# Shaping a minibinder against a DUF262 protein

A tryptophan sits in a loop at our binding site, in the company of phenylalanines, isoleucines, prolines and several charged side chains. It belongs to our target, a bacterial DUF262 domain-containing protein.

Here is the target: MTTLSEHQDLILEEIAKARQEIKTDGYDMSVGEIISLYNTDEIKLDPEFQRLFRWKDHQKTKLIESILIGIPIPEIFVAQKDDGTWHVVDGVQRLSTIIQLVGSLKDYPELTLTSCKYIPHLEGKKWVDLPLKIQREFRKIKIKN

And here is our starting minibinder, 63 residues long: HLTFDEERERYLKRFEREYNDLFKKFVEESKPSKRLIKIFLDMFKDEFEYLREQFEELKKALQ

Here is the predicted structure of the unmutated complex.
């Protein structure tokens, strides 16, 4: 049976191998900035669309795997309100998945990664189970808006 | 005023166009391996099929 520490080392190896296949530069807004703006209510997810267009767990996991590997994700589009807050027009499922992973999504439990196909040792893991290096790198990943 | 079916098709076409543009940029700038291209295309396929299913569920719920 593989221990948590051994799983973290294997996760790092799988990510490193996948990243060797990609030569991409960063994005416009970091994951960390998006989470911060969400936590301060500066970016708002439209609850009606999020309620009606919920991804299944395997789709959420595939997005997270893709981000960790460095596969580009589509742009996020927001509309600015008169009070300066941003309402997400497109990309609600992608943003909510990222926010859910780190445990910050209101009214939702943290995401448990399942059906992992590209980074197998992520199976059954949560944010806190990821290597600290990966957590820090994930927050620095840029997402174009 | 758009009908439900017209709004669905407008959204799906925008989604497909966005992904096609992202794909072209990904291939041209990053020159990814065949494996990574497959991962990208699998993600697009799953999202597109999921969106079509969600629009069908929404249509039933609104009836």
């Amino acid at each position: 049976m593989t221990t948590l520490s051994e799983h973290q080392d294997l996760i790092l190896e799988e990510i490193a191998k996948a990243r060797q296949e990609i030569k991409t530069d960063g994005y416009d807004m970091s994951v960390g900035e998006i989470i911060s703006l969400y936590n301060t209510d500066e970016i708002k997810l439209d609850p009606e669309f999020q309620r009606l267009f919920r991804w299944k767990d395997h789709q959420k996991t595939k997005l997270i795997e893709s981000i960790l590997i460095g596969i580009p994700i589509p742009e996020i589009f927001v509309a600015q309100k008169d009070d300066g807050t941003w309402h997400v027009v497109d990309g609600v499922q992608r943003l909510s998945t990222i926010i859910q992973l780190v445990g910050s999504l209101k009214d939702y439990p943290e995401l448990t990664l399942t059906s992992c196909k590209y980074i197998p040792h992520l199976e059954g893991k949560k944010w806190v189970d990821l290597p600290l290096k990966i957590q820090r790198e994930f927050r620095k990943i840029k997402i174009k808006n | 005023h758009l009908t439900f079916d017209e709004e669905r098709e407008r959204y799906l076409k925008r989604f497909e166009r966005e992904y096609n543009d992202l794909f072209k940029k990904f291939v041209e700038e990053s020159k990814p391996s065949k494996r990574l291209i497959k991962i990208f295309l699998d993600m697009f396929k799953d999202e597109f099929e999921y969106l079509r299913e969600q629009f069908e569920e929404l249509k039933k719920a609104l009836q």

Nothing here is measured; every structure and outcome is a prediction. Each round makes replacements in the parent sequence, the best binder so far.

## Round 1

We begin with E18Q, R35F, L36K and I39V. Predicted outcome: a gain of affinity, and a new parent sequence.

The starting binder has no reliable placement, but this one does. On its second helix, F35, K36 and V39 gather around target I69, I71 and Y118, while Q18, on the first, grazes target F77 and D90. Covering that hydrophobic patch plausibly helps, though we cannot credit any single replacement.

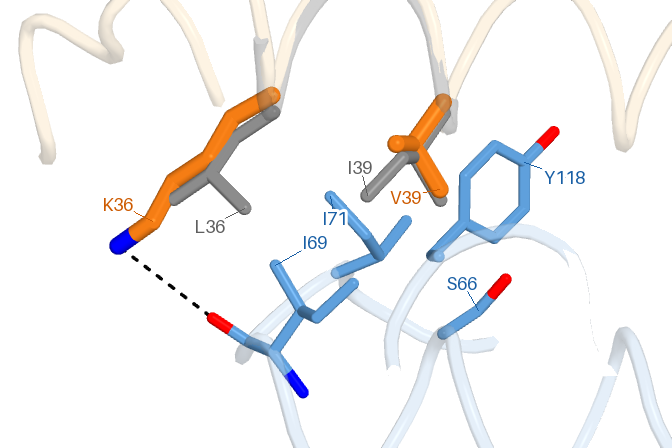
I39V and L36K beside target S66, I69, I71 and Y118, with old side chains gray, new ones orange and target residues blue. In every panel, a dashed line is a polar contact in that particular model; a bond that most other predictions lack is treated as absent in the text.

## Round 2

Bearing K25H, E47Q and Y50K, the binder is predicted to bind less strongly, so we keep the parent sequence.

Binder E47 lies against target W55 and forms a salt bridge with R94, while binder Y50 hydrogen-bonds to the target backbone at F53 and R54. The variant cannot be placed reliably. Any relief of repulsion between binder K25 and target K144 apparently fails to compensate.

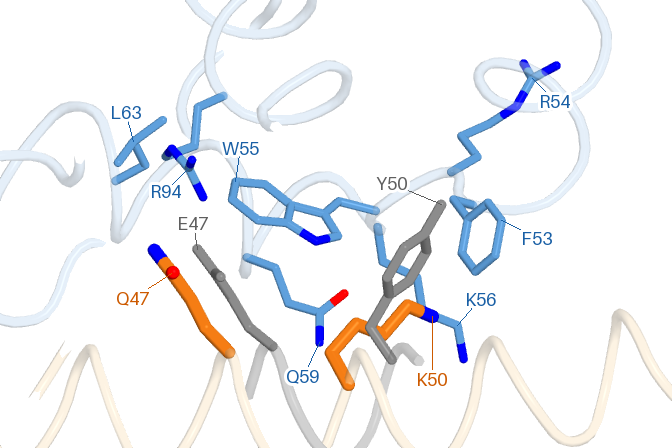
Y50K and E47Q near target F53, R54, W55 and R94.

## Round 3

With F35Y and K36G in place, the modelled binding is weaker, and we drop both.

Binder F35 and K36 rest on the patch around target I69; after replacement, the pose is uncertain. Glycine removes a side chain and tends to destabilize helices, while tyrosine adds a polar hydroxyl. Either could be responsible.

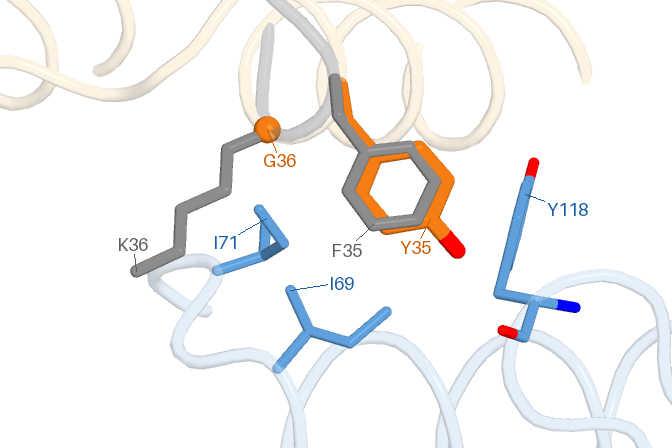
F35Y and K36G beside target I69, I71 and Y118.

## Round 4

Should the binder carry F26W and M43L, its affinity is expected to rise. Both go forward.

Binder W26 meets target I71 and P72, as the phenylalanine does, and its larger ring may cover them better. Binder L43 keeps methionine's contacts with target K62 and L63, but lets go of S66.

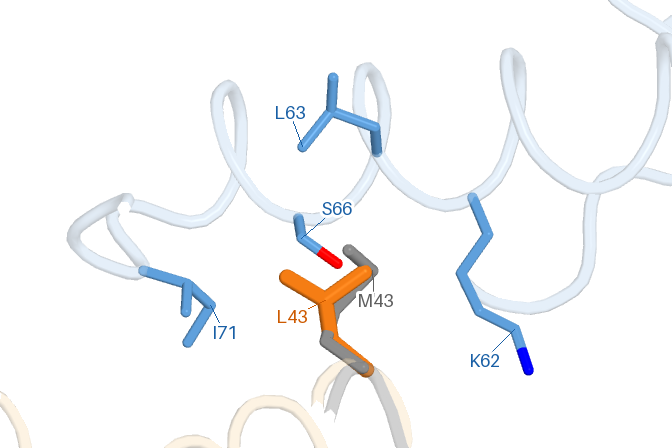
M43L among target K62, L63, S66 and I71.

## Round 5

Next come Y11M, F15Y, F40L and E47I. Predicted outcome: a large loss of affinity, so the parent sequence stands.

No dependable pose remains. Methionine cannot reproduce binder Y11's hydrogen bond to target D90, leucine offers target I71 and P72 less surface than phenylalanine, and isoleucine cannot pair with target R94. These costs may add up.

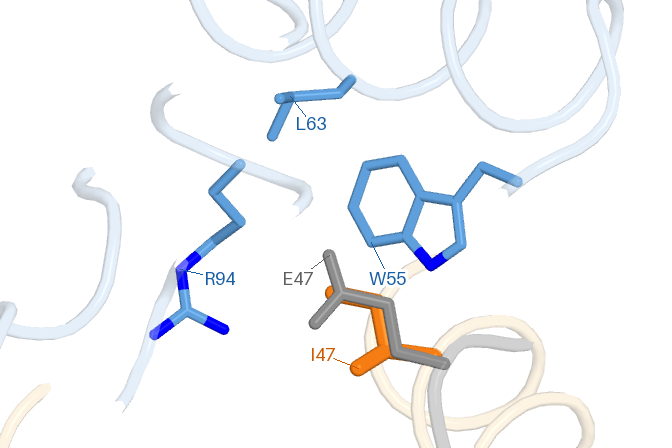
E47I near target W55, L63 and R94.

## Round 6

Bearing Y11M, W26F and F40Y, the binder has lower computed affinity, and we set it aside.

Binder position 11 loses its hydrogen bond to target D90, although new polar contacts appear elsewhere. Both replaced rings still meet target I71 and P72, so the contacts give no clear explanation. Perhaps a smaller ring or an added hydroxyl suits this nonpolar surface less well.

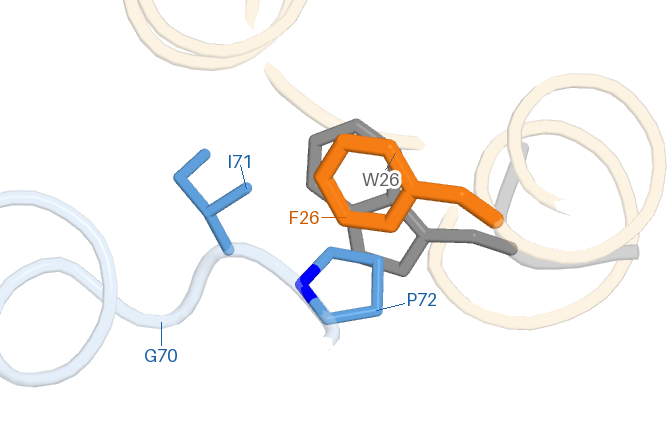
W26F beside target G70, I71 and P72.

## Round 7

With Y50A and E53D in place, the target is predicted to be engaged better. This becomes the parent sequence.

Notice what we give up: tyrosine's packing against target R54, W55 and Q59, and its hydrogen bond to the R54 backbone. Alanine only brushes the surface, but binder Q54 takes over that hydrogen bond. Binder position 53 has no lasting contact either way. Less bulk may let the helix settle more comfortably.

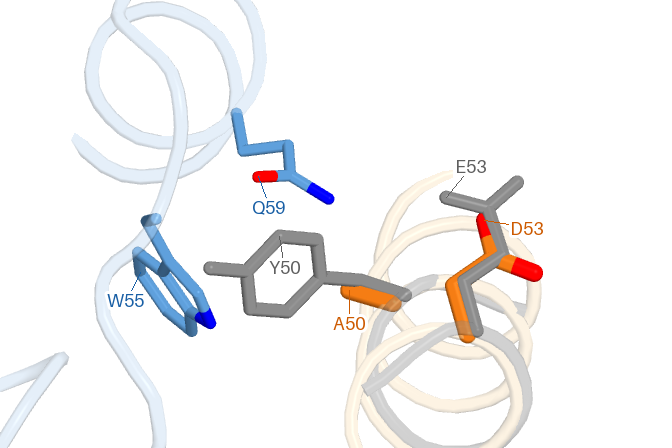
Y50A and E53D with target W55 and Q59.

## Round 8

Should the binder carry E7N and W26M, its predicted affinity falls. We keep neither.

Methionine reaches target P72 but misses I71, and binder position 7 loses touch with target L12. Taken with rounds 4 and 6, this suggests that position 26 benefits from a broad ring, though it never changes alone.

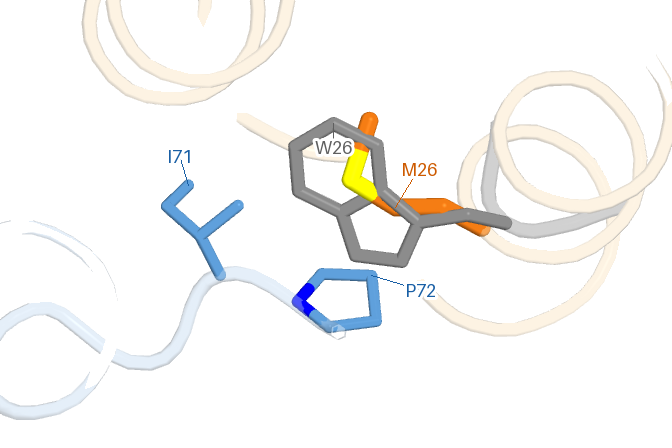
W26M beside target I71 and P72.

## Round 9

Now consider D46L and E47W. Predicted outcome: a loss of affinity, leaving the parent sequence unchanged.

The new side chains touch more residues, with tryptophan spanning target W55, L63, P74 and R94. Yet the salt bridges to target K62 and R94 disappear, and binder L43 slips off target L63. Extra hydrophobic bulk seems a poor exchange here.

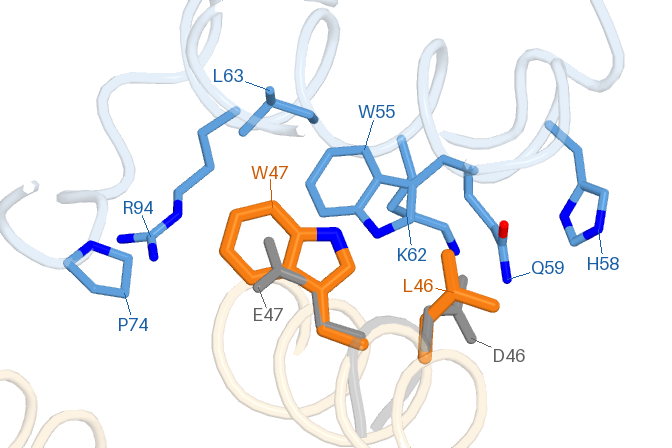
E47W and D46L among target W55, Q59, K62, L63, P74 and R94.

## Round 10

Bearing Y19R and L43V, the binder is expected to hold the target less strongly. Both are discarded.

Arginine retains the contact with target P74, but brings positive charge close to target R94, whose salt bridge with binder E47 is lost. The shorter valine still touches target K62 but no longer reaches L63. Repulsion and poorer packing are both plausible causes.

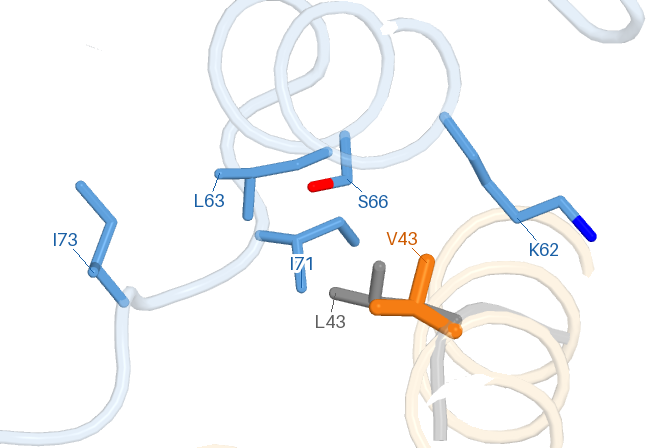
L43V among target K62, L63, S66, I71 and I73.

## Round 11

With Y11E, R14K and D46A in place, the modelled binding improves, and we carry all three forward.

Alanine keeps contact with target K62 without the salt bridge. Binder E11 has no stable partner, and replacing binder R14 removes a close like-charge encounter with target R19. The pose shifts: binder Q18 now hydrogen-bonds to target D90, while binder E47 and A50 settle against target R94 and W55, respectively. This reseating may explain the gain.

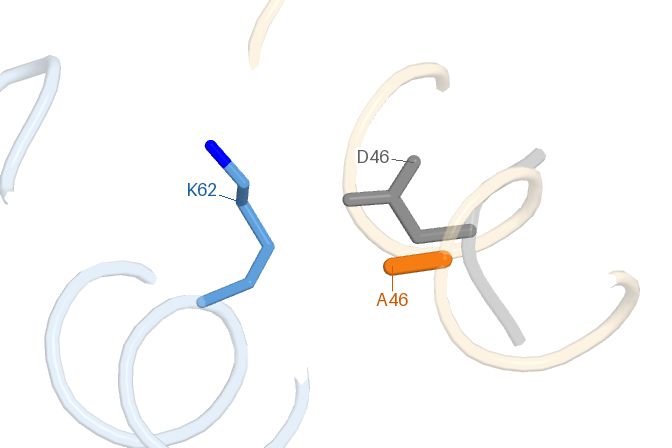
D46A beside target K62.

## Round 12

Should the binder carry K14R, K25R, V39Y and D53F, its computed affinity falls sharply. The parent sequence stays.

New contacts do form, including a salt bridge from binder R14 to target D90 and packing of binder F53 against target L52 and R54. But binder Y39 abandons valine's contacts with target S66 and I69, reaching K62, E65 and K117. The pose moves, and binder Q18 loses its hydrogen bond. Tyrosine may simply be too large for this spot.

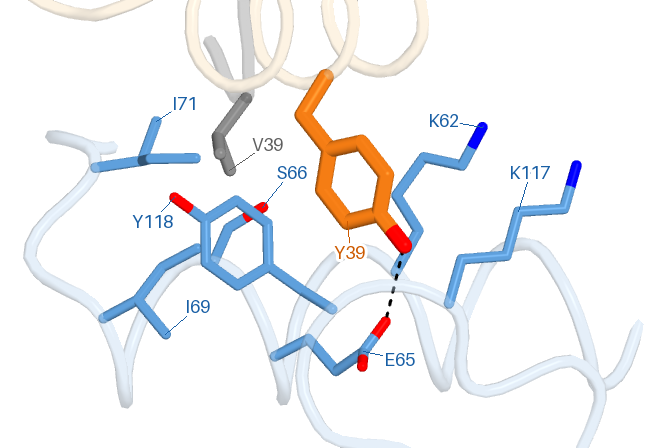
V39Y among target K62, E65, S66, I69, I71, K117 and Y118.

## Round 13

We turn to K14R, Y19F, L22I and F35I. Predicted outcome: about the same affinity, so we retain the parent sequence.

Target D90 gains a salt bridge with binder R14 and loses its hydrogen bond with binder Q18. Binder F19 still covers target P74, but binder I22 misses target I73, and binder I35 makes no lasting contact. Gains and losses may cancel.

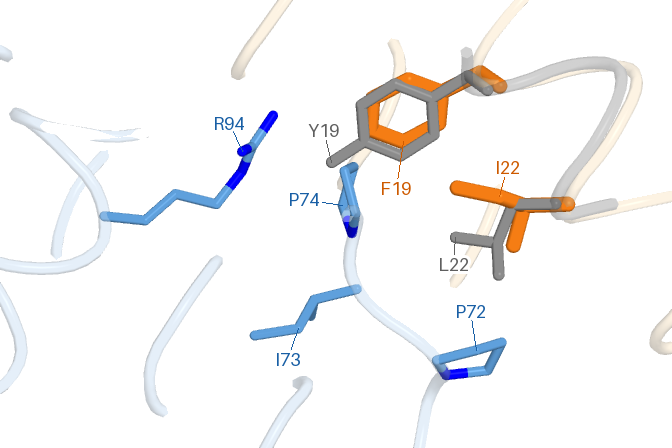
L22I and Y19F near target P72, I73, P74 and R94.

## Round 14

Bearing Q54K and E57K, the binder is predicted to bind more strongly. Both join the parent sequence.

Binder K54 gives up a backbone hydrogen bond to target F53 but lies against both F49 and F53. Binder K57 turns a glancing contact with target F53 into packing and hydrogen-bonds to the backbone of target L52. Lysine may suit this surface because its hydrocarbon stem can rest on rings while its tip stays free for polar partners.

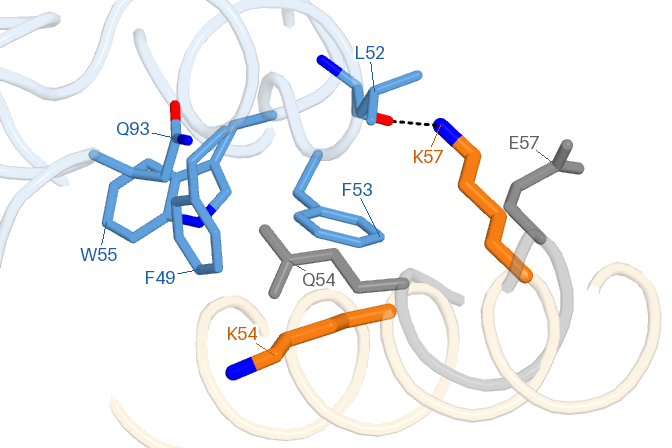
Q54K and E57K beside target F49, L52 and F53.

## Round 15

With D42A and L58A in place, the modelled binding is far weaker, and we take neither.

Binder D42 forms a salt bridge with target K117 and a hydrogen bond with Y118, both impossible for alanine. Binder F35 and V39 also lose target I69. Since binder A58 still touches target F53, the missing aspartate is the likelier cause, though it is not tested alone.

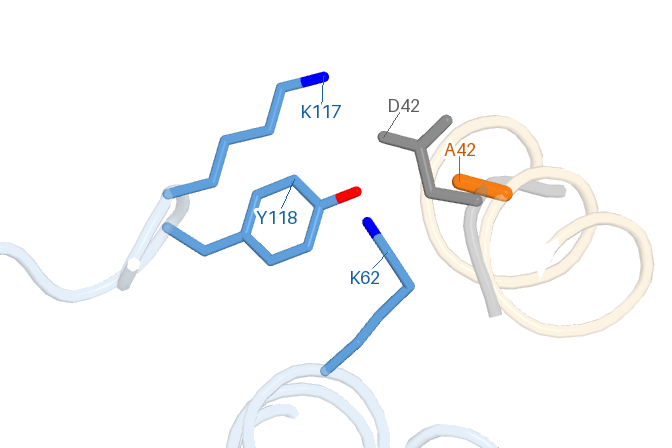
D42A near target K62, K117 and Y118.

## Round 16

Should the binder carry E7M and L12M, its predicted affinity holds roughly steady, and the parent sequence remains.

Neither position touches the target consistently, before or after, which probably explains the result.

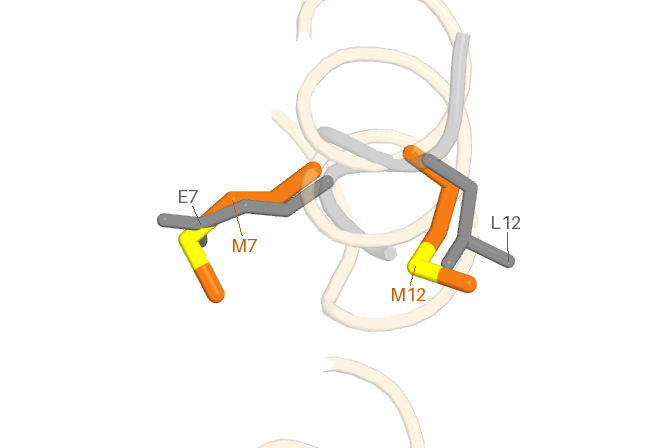
E7M and L12M, with no target residue close enough to draw.

## What this target wants

Our best design comes from round 14, combines the replacements of rounds 1, 4, 7, 11 and 14, and is predicted to bind far better than the start.

Here is its sequence: HLTFDEERERELKKFERQYNDLFKKWVEESKPSKFKIKVFLDLFKAEFEALRDKFEKLKKALQ

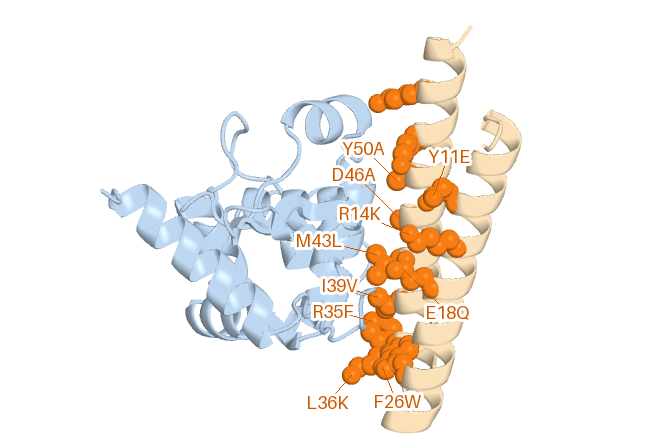
The final complex, with the target pale blue, the binder pale orange and side chains that differ from the start as orange spheres.

Because replacements always arrive in groups, each positional preference is an inference. The predictions favor a hydrophobic center over target I69 and I71 to P74. On the binder, that means a broad tryptophan at 26, rings at 19 and 40, an aliphatic residue at 22 and a compact valine at 39, bordered by F35 and K36. Leucine at 43 extends this surface to target L63.

Around that center, they favor binder carboxylates at 42, facing target K117 and Y118, and at 47, facing target R94. They also favor small alanines at binder positions 46 and 50, and lysines at 54 and 57 against target F53.

They disfavor removing either carboxylate, shrinking binder position 26, shortening 43 to valine, crowding 39, putting glycine at 36 or bringing positive charge near target R94. Throughout, how well a side chain fits appears to matter more than how many residues it touches.